User: The target is a DUF4258 domain-containing protein from Thermococcus.

Target sequence: MVEVRFTGHAVEALRKREIAGEDVISALQNPDIRAVDMLTGHFIAVKKNGRWLVVVYDAAHEGIEVVTVYEVSRKTQIERRIKKGRWVEV

Starting minibinder: MLKLKKKNSRFLSLEIQFKVGNKKPKTFQGPPLLIPEDESEEKIEKIKEEFKKKYLKVIRKKYGDFEVVKVIFKLN

Modelled complex:
């Protein structure tokens, strides 16, 4: 069993943007893109679910901590971060 | 505070301790992976090797030439 904890900021982002926690878990489990943000050291999981869901997270002692979530309408916004080397795909 | 639990999953993490020149060793921690609890040991070993390779590429991209000191896998 894996625990996924959401920061206060992440909880507010889910509520404000009407993102279901299950969609975040799905993105973490089976992302279309997984990367490291070389600027912040956070991890990135991206999954297409209508729009492009982006999950920003860290490793925690007993699982995963979600720092924030958001959606983008175009994959090119994601591809640009990868092409410029800010996000490095793993 | 929201906590969700994912049943039938395990947590795999990878850390690489590495050294650039004569500097103090650094640690790279890659994204933890959620894998099925019943995933085969053979496939887990393939996943470990694949992501070790990718993490080494990330380290090289940020730091240039480096020496691996230690590779640590944890499966929870």
């Amino acid at each position: 069993m894996v625990e996924v904890r959401f920061t206060g900021h992440a909880v507010e982002a889910l509520r404000k943007r009407e993102i279901a926690g299950e969609d975040v878990i799905s993105a973490l489990q089976n992302p279309d893109i997984r990367a490291v943000d070389m600027l912040t050291g956070h991890f990135i999981a991206v999954k297409k679910n209508g729009r492009w869901l982006v999950v920003v997270y860290d490793a925690a002692h007993e699982g995963i901590e979600v720092v924030t979530v958001y959606e983008v309408s175009r994959k090119t916004q994601i591809e640009r971060r990868i092409k410029k080397g800010r996000w490095v795909e793993v | 505070m929201l906590k969700l639990k994912k049943k039938n999953s395990r947590f795999l993490s990878l850390e690489i301790q590495f050294k650039v020149g004569n500097k103090k060793p650094k640690t790279f921690q890659g994204p933890p992976l959620l894998i099925p609890e019943d995933e085969s040991e053979e496939k887990i070993e393939k996943i470990k090797e694949e992501f070790k390779k990718k993490y080494l590429k990330v380290i090289r991209k940020k730091y240039g030439d480096f020496e691996v000191v230690k590779v640590i896998f944890k499966l929870n």

All structures and binding outcomes discussed here are computed predictions, not measurements.

What does the binder mutation L33V do to the interaction with the target?

Model: Nothing notable; the predicted interaction holds. Leucine and valine both rest against target R34 from the binder's fourth strand, although binder F28 loses touch with target V36 in the mutant. The starting design remains the parent, the best design so far and the basis for the next mutant.

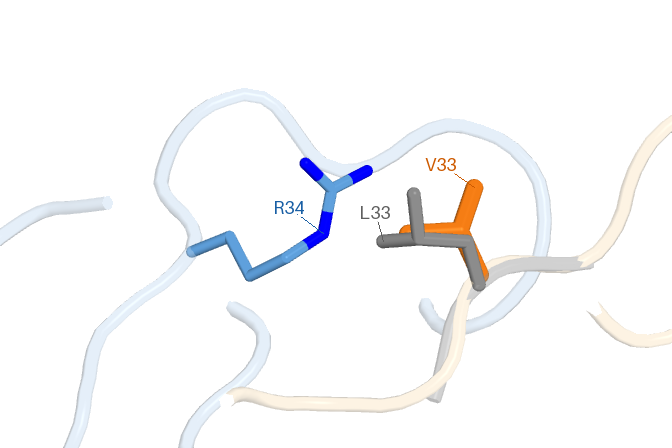
L33V beside target R34, with the old side chain in gray, the new one in orange and the target in blue. Only one of the repeated predictions is pictured each time, with dashes for its possible hydrogen bonds; the discussion ignores those that don't recur across predictions.

User: Does L33E/L34T strengthen binding?

Model: No, predicted binding stays about the same, and the parent is kept. Binder E33 forms a salt bridge with target R34, while the smaller, polar T34 gives up leucine's contacts with target V2 and Q29. Gain and loss may cancel, but the binder also shifts and its first strand pairs differently with the target, which blurs the comparison.

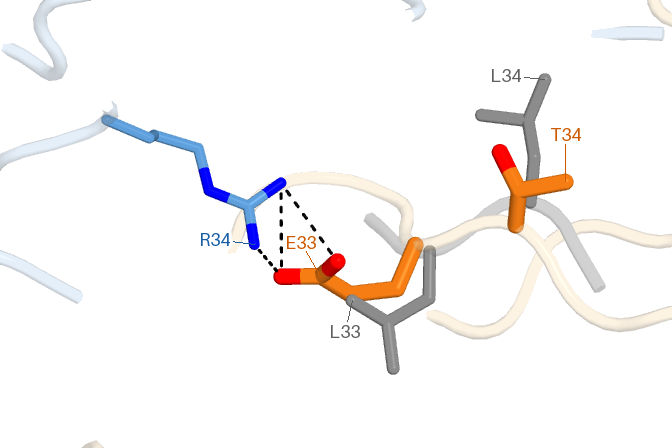
L33E/L34T near target R34, with the old binder laid onto the new pose.

User: Imagine a mutant that differs from the parent only by P32Y. How does its affinity compare?

Model: Its predicted affinity is lower, so proline stays. In the parent, this loop residue nestles against target F43, A59 and I64. The mutant cannot be placed reliably on the target, so its contacts are unknown. Tyrosine may be too bulky, or the loop may need proline's rigidity.

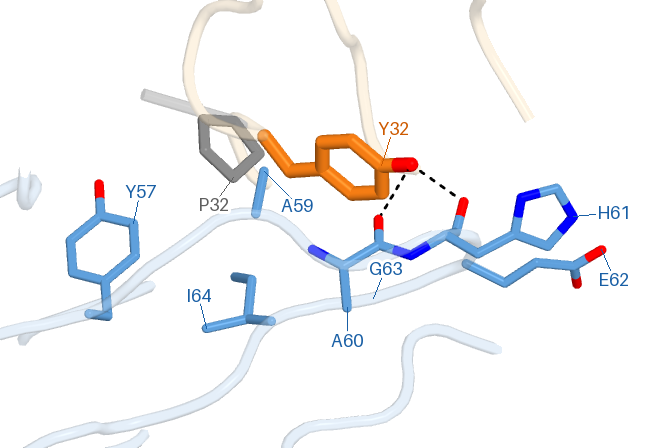
P32Y with target Y57 and the stretch from A59 to I64.

User: Suppose M1E/V58M is present. Does this become a poorer binder?

Model: Yes, it is predicted to be poorer, and both mutations are dropped. In the parent, binder M1 only grazes target R5 and F6, while V58 on the helix lies against target M38 and V88. The mutant's placement is uncertain, and neither mutation can be singled out.

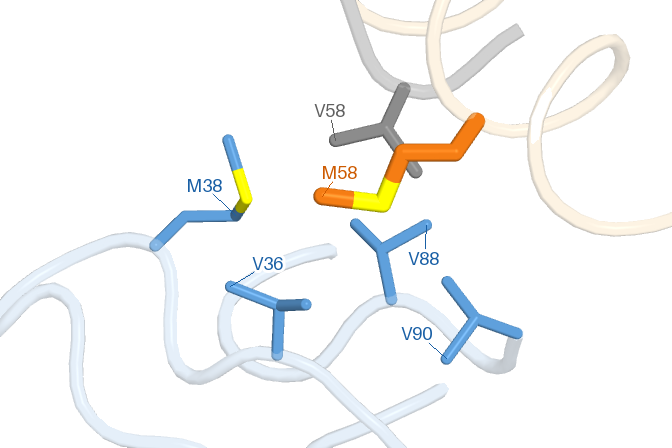
V58M with target V36, M38, V88 and V90.

User: What does L4Y/K6L do to the interaction?

Model: It tightens the predicted interaction, and this mutant becomes the parent. Both positions lie on the binder's first strand and keep their backbone hydrogen bonds to target V4 and V2. Binder Y4 retains leucine's contacts with target F6, G21 and I25, and also reaches E22, hydrogen bonding to its backbone. Where binder K6 touches target Q29, L6 settles against V2, V4 and I25, a nonpolar patch that plausibly suits leucine better. This comparison alone cannot divide the credit.

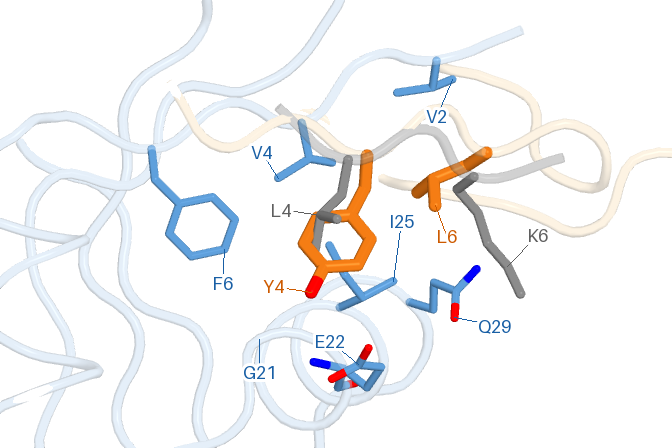
L4Y/K6L with target V2, V4, F6, G21, E22, I25 and Q29.

User: Does L6A strengthen binding?

Model: No, predicted binding gets weaker, so L6 stays. Alanine keeps the backbone bond and some contact with target V2 but falls short of V4 and I25. Binder Y4 also loses its hydrogen bond to target E22. This suggests that leucine's nonpolar bulk contributes beyond the strand pairing.

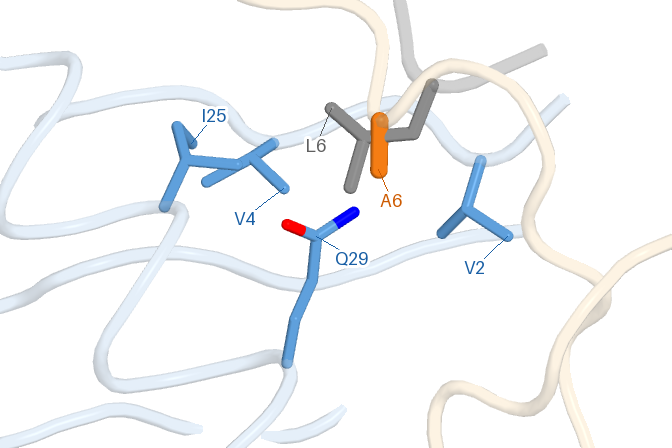
L6A with target V2, V4, I25 and Q29.

User: Imagine the parent with only F11L changed. How does its affinity compare?

Model: Its predicted affinity is much higher, and F11L is carried forward. On the binder's second strand, both side chains touch target V2 and G63, but leucine also reaches I64. A branched side chain may fit here better than a flat ring, though the small change in contacts hardly explains so large a gain.

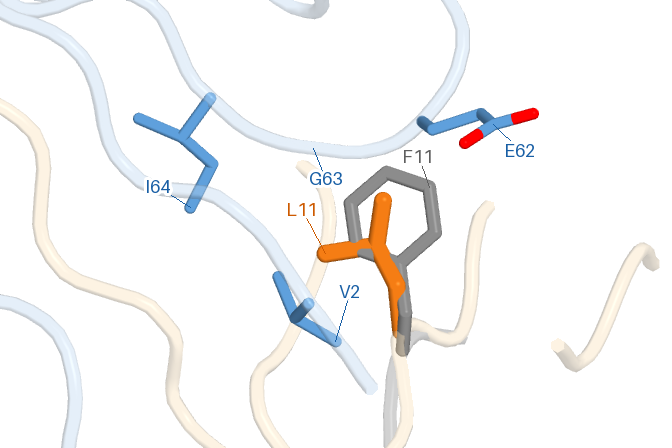
F11L with target V2, E62, G63 and I64.

User: Suppose S13R is present. Is the binder poorer for it?

Model: No, it is predicted to be better, and R13 joins the parent. Neither serine nor arginine holds a lasting target contact from this second-strand position. Elsewhere, binder P32 gains target I64 and binder P31 loses target V36. These contacts leave the improvement unexplained.

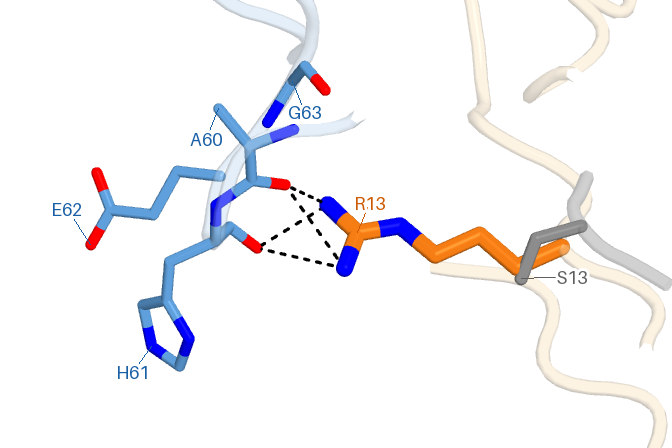
S13R with target A60, H61, E62 and G63.

User: Say what Y4K/R13S does to the interaction.

Model: It loosens the modelled interaction, so the parent stands. Binder K4 keeps the backbone bond to target V4 and the contact with I25, but loses F6, G21 and E22. The salt bridge from binder K3 to target E3 also goes. Lysine probably suits this largely nonpolar surface poorly, but R13S reverses a favorable mutation and may share the blame, despite having no stable contact to lose.

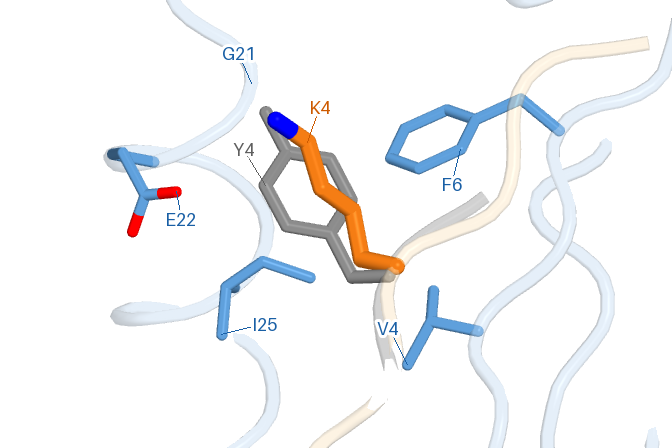
Y4K with target V4, F6, G21, E22 and I25.

User: Does L6S/F51G strengthen binding?

Model: No, binding is predicted to weaken, and neither mutation is kept. Binder S6 holds the backbone bond but loses leucine's packing against target V2, V4 and I25. On the helix, G51 removes the ring that meets target R34, and binder K54 loses its hydrogen bond to target V90. The result agrees with L6A, although glycine could also destabilize the helix.

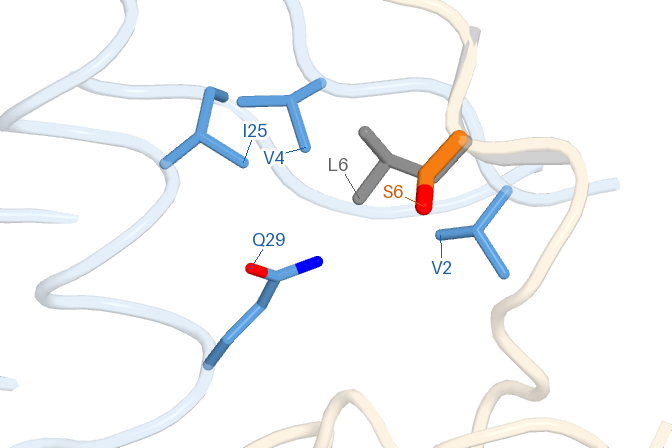
L6S with target V2, V4, I25 and Q29.

User: Imagine a version differing only by L34I/Y55T. How does its affinity compare?

Model: Its computed affinity is higher, making it the new parent. On the fourth strand, binder I34 keeps target L28, Q29 and I64 but lets go of V2. On the helix, T55 only brushes target V90, which tyrosine lies against. Binder S9 gains a backbone bond to target M1 and contact with V2, and binder F28 regains target V36, while other contacts lapse, including binder F51 with target R34. The interface may settle better overall, but neither mutation can be credited alone.

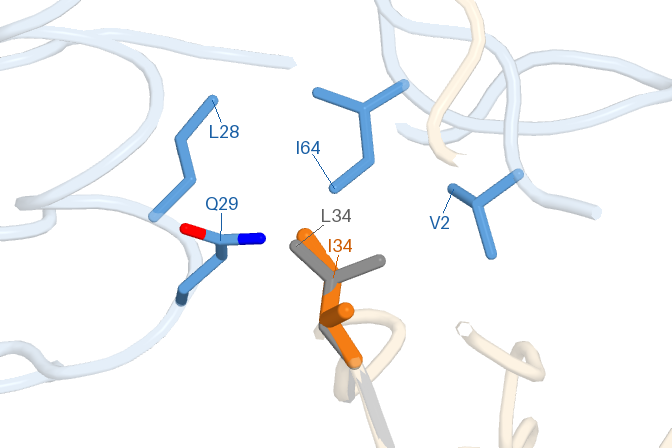
L34I with target V2, L28, Q29 and I64.

User: Suppose L11V/L33D is present. Does this become a poorer binder?

Model: Yes, the prediction is poorer, and the parent is unchanged. Binder V11 still touches target V2 but no longer G63. Binder D33 stays against target R34 and adds a salt bridge to it. Valine may be too short, or aspartate may suit the binder's strand poorly; the new charge pair does not rescue the mutant.

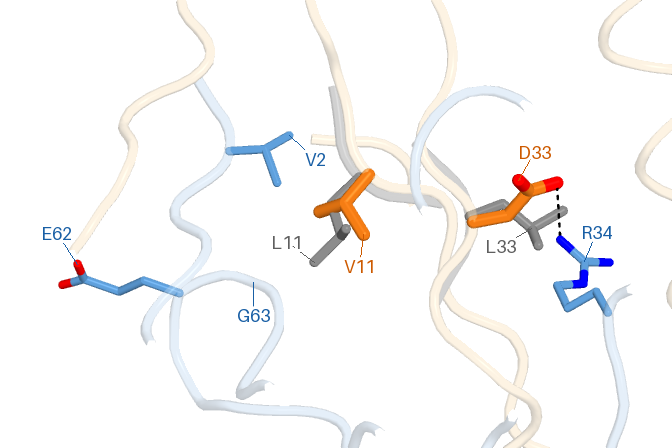
L11V/L33D with target V2, R34, E62 and G63.

User: What does R13L do to the interaction?

Model: Nothing notable; the modelled interaction holds, and R13 stays. In the current parent, arginine hydrogen bonds to the backbone of target A60 and H61, whereas leucine makes no persistent contact. Those bonds therefore seem dispensable, and arginine's earlier advantage over serine need not come from its charge.

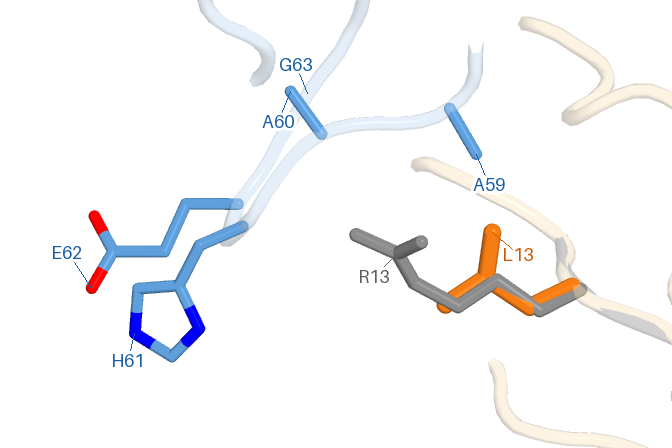
R13L with the target stretch from A59 to G63.

User: Does S9L strengthen binding?

Model: No, expected binding is about the same, so serine is retained. Both residues make the backbone bond from the second strand to target M1. Leucine trades contact with target V2 for Q29, and binder Y4 loses its hydrogen bond to target E22. The extra bulk brings no apparent net benefit.

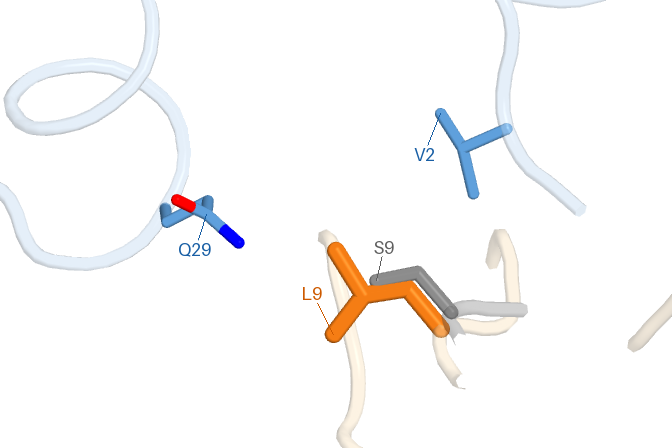
S9L with target V2 and Q29.

User: Imagine the parent with only Y4L. How does its affinity compare?

Model: Predicted affinity is comparable, and the parent keeps Y4. Leucine preserves the backbone bond to target V4 and the packing against F6 and I25, while giving up G21 and E22. Covering the nonpolar residues thus seems more important than tyrosine's hydrogen bond. It also suggests that K6L drives the gain from L4Y/K6L, though the parent has since changed.

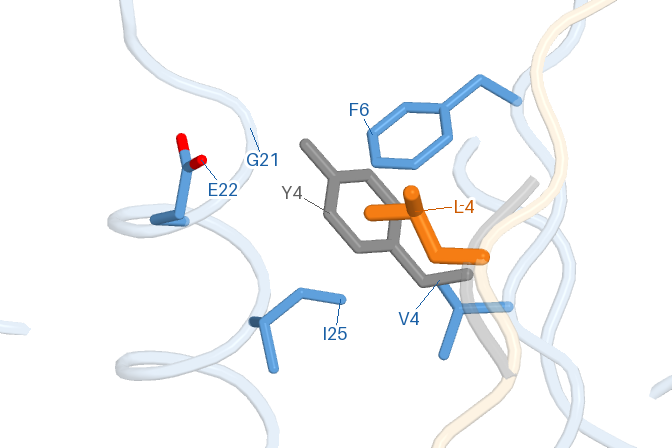
Y4L with target V4, F6, G21, E22 and I25.

User: Suppose L6A is present in this parent. Is it a poorer binder?

Model: Yes, it is again predicted to be poorer, and leucine stays. Binder L6 here touches target V2, V4, I25 and Q29, while alanine retains only the backbone bond to V2. Binder I34 picks up contact with target V2, apparently too little to compensate.

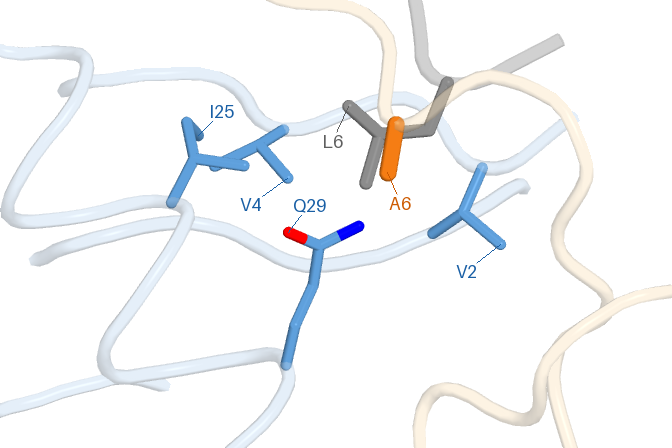
L6A with target V2, V4, I25 and Q29.

User: Say what L2Y/K61D does to the interaction.

Model: It greatly loosens the predicted interaction, and both mutations are dropped. On the first strand, binder Y2 keeps leucine's backbone bond and packing with target F6 and adds V11 and L14, while binder Y4 loses its packing against target E22. On the helix, D61 scarcely reaches target V88, which lysine lies against. The contacts do not account for so large a loss. Tyrosine might crowd the strand, or aspartate might unsettle the helix, but the two effects cannot be separated.

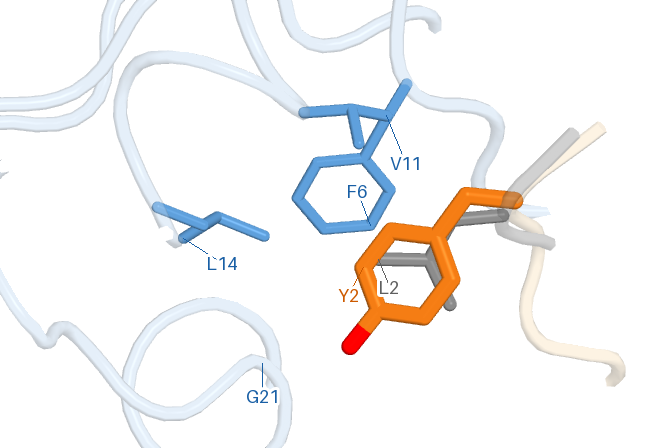
L2Y with target F6, V11, L14 and G21.

User: Does G30Q strengthen binding?

Model: No, predicted binding is roughly unchanged, so glycine remains. In this binder loop, G30 only skims target F43, whereas glutamine hydrogen bonds to target R34 and touches V90. Binder F28 gains target V88 and V90, but binder L6 loses target I25 and binder P32 loses target I64. The gains and losses may offset each other.

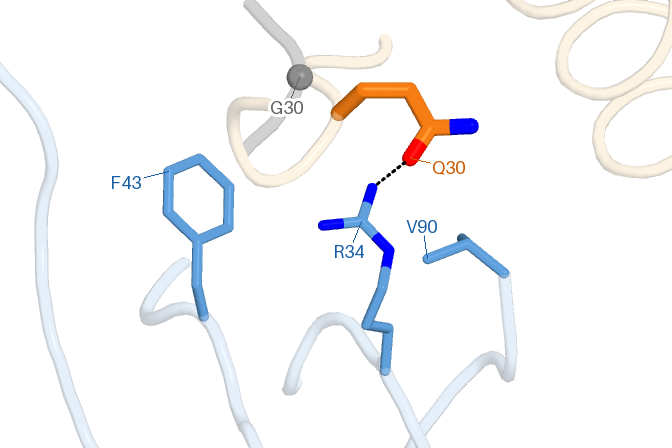
G30Q with target R34, F43 and V90.

User: Which design ranks best overall, and what does this target want from a binder?

Model: The best carries L4Y/K6L/F11L/S13R/L34I/Y55T. It is predicted to bind far better than the start, with a confidently modelled interface.

Its sequence is: MLKYKLKNSRLLRLEIQFKVGNKKPKTFQGPPLIIPEDESEEKIEKIKEEFKKKTLKVIRKKYGDFEVVKVIFKLN

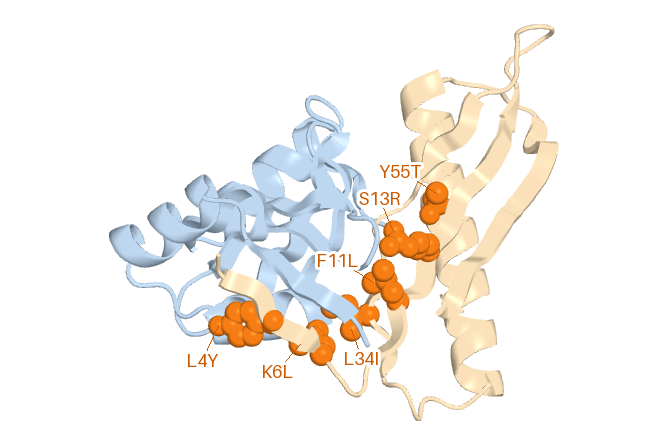
The whole final complex, with the target in pale blue, the binder in pale orange and side chains that differ from the start as orange spheres.

The predictions favor a first strand whose positions 2, 4 and 6 pair with the backbone of target F6, V4 and V2. The clearest side-chain preferences are leucine at binder position 6, covering target V2, V4 and I25, and leucine at 11, beside target V2 and G63. Binder position 4 accepts tyrosine or leucine against target F6 and I25.

They also favor keeping binder P32 against target F43, A59 and I64, and taking I34 and T55 together. The binder's helix completes the interface, with V58 and the long lysines at 54, 61 and 62 lying across target V36, M38, V88 and V90. At binder position 13, arginine ranks above serine, but leucine does about as well as arginine.

The predictions argue against small residues at binder position 6, phenylalanine at 11 and tyrosine at 32. Y4K/R13S, L6S/F51G, L11V/L33D, M1E/V58M and especially L2Y/K61D are disfavored as pairs. Mutants that add a salt bridge or hydrogen bond to target R34 show no predicted gain, so well-fitted nonpolar side chains appear to matter more here than extra polar contacts.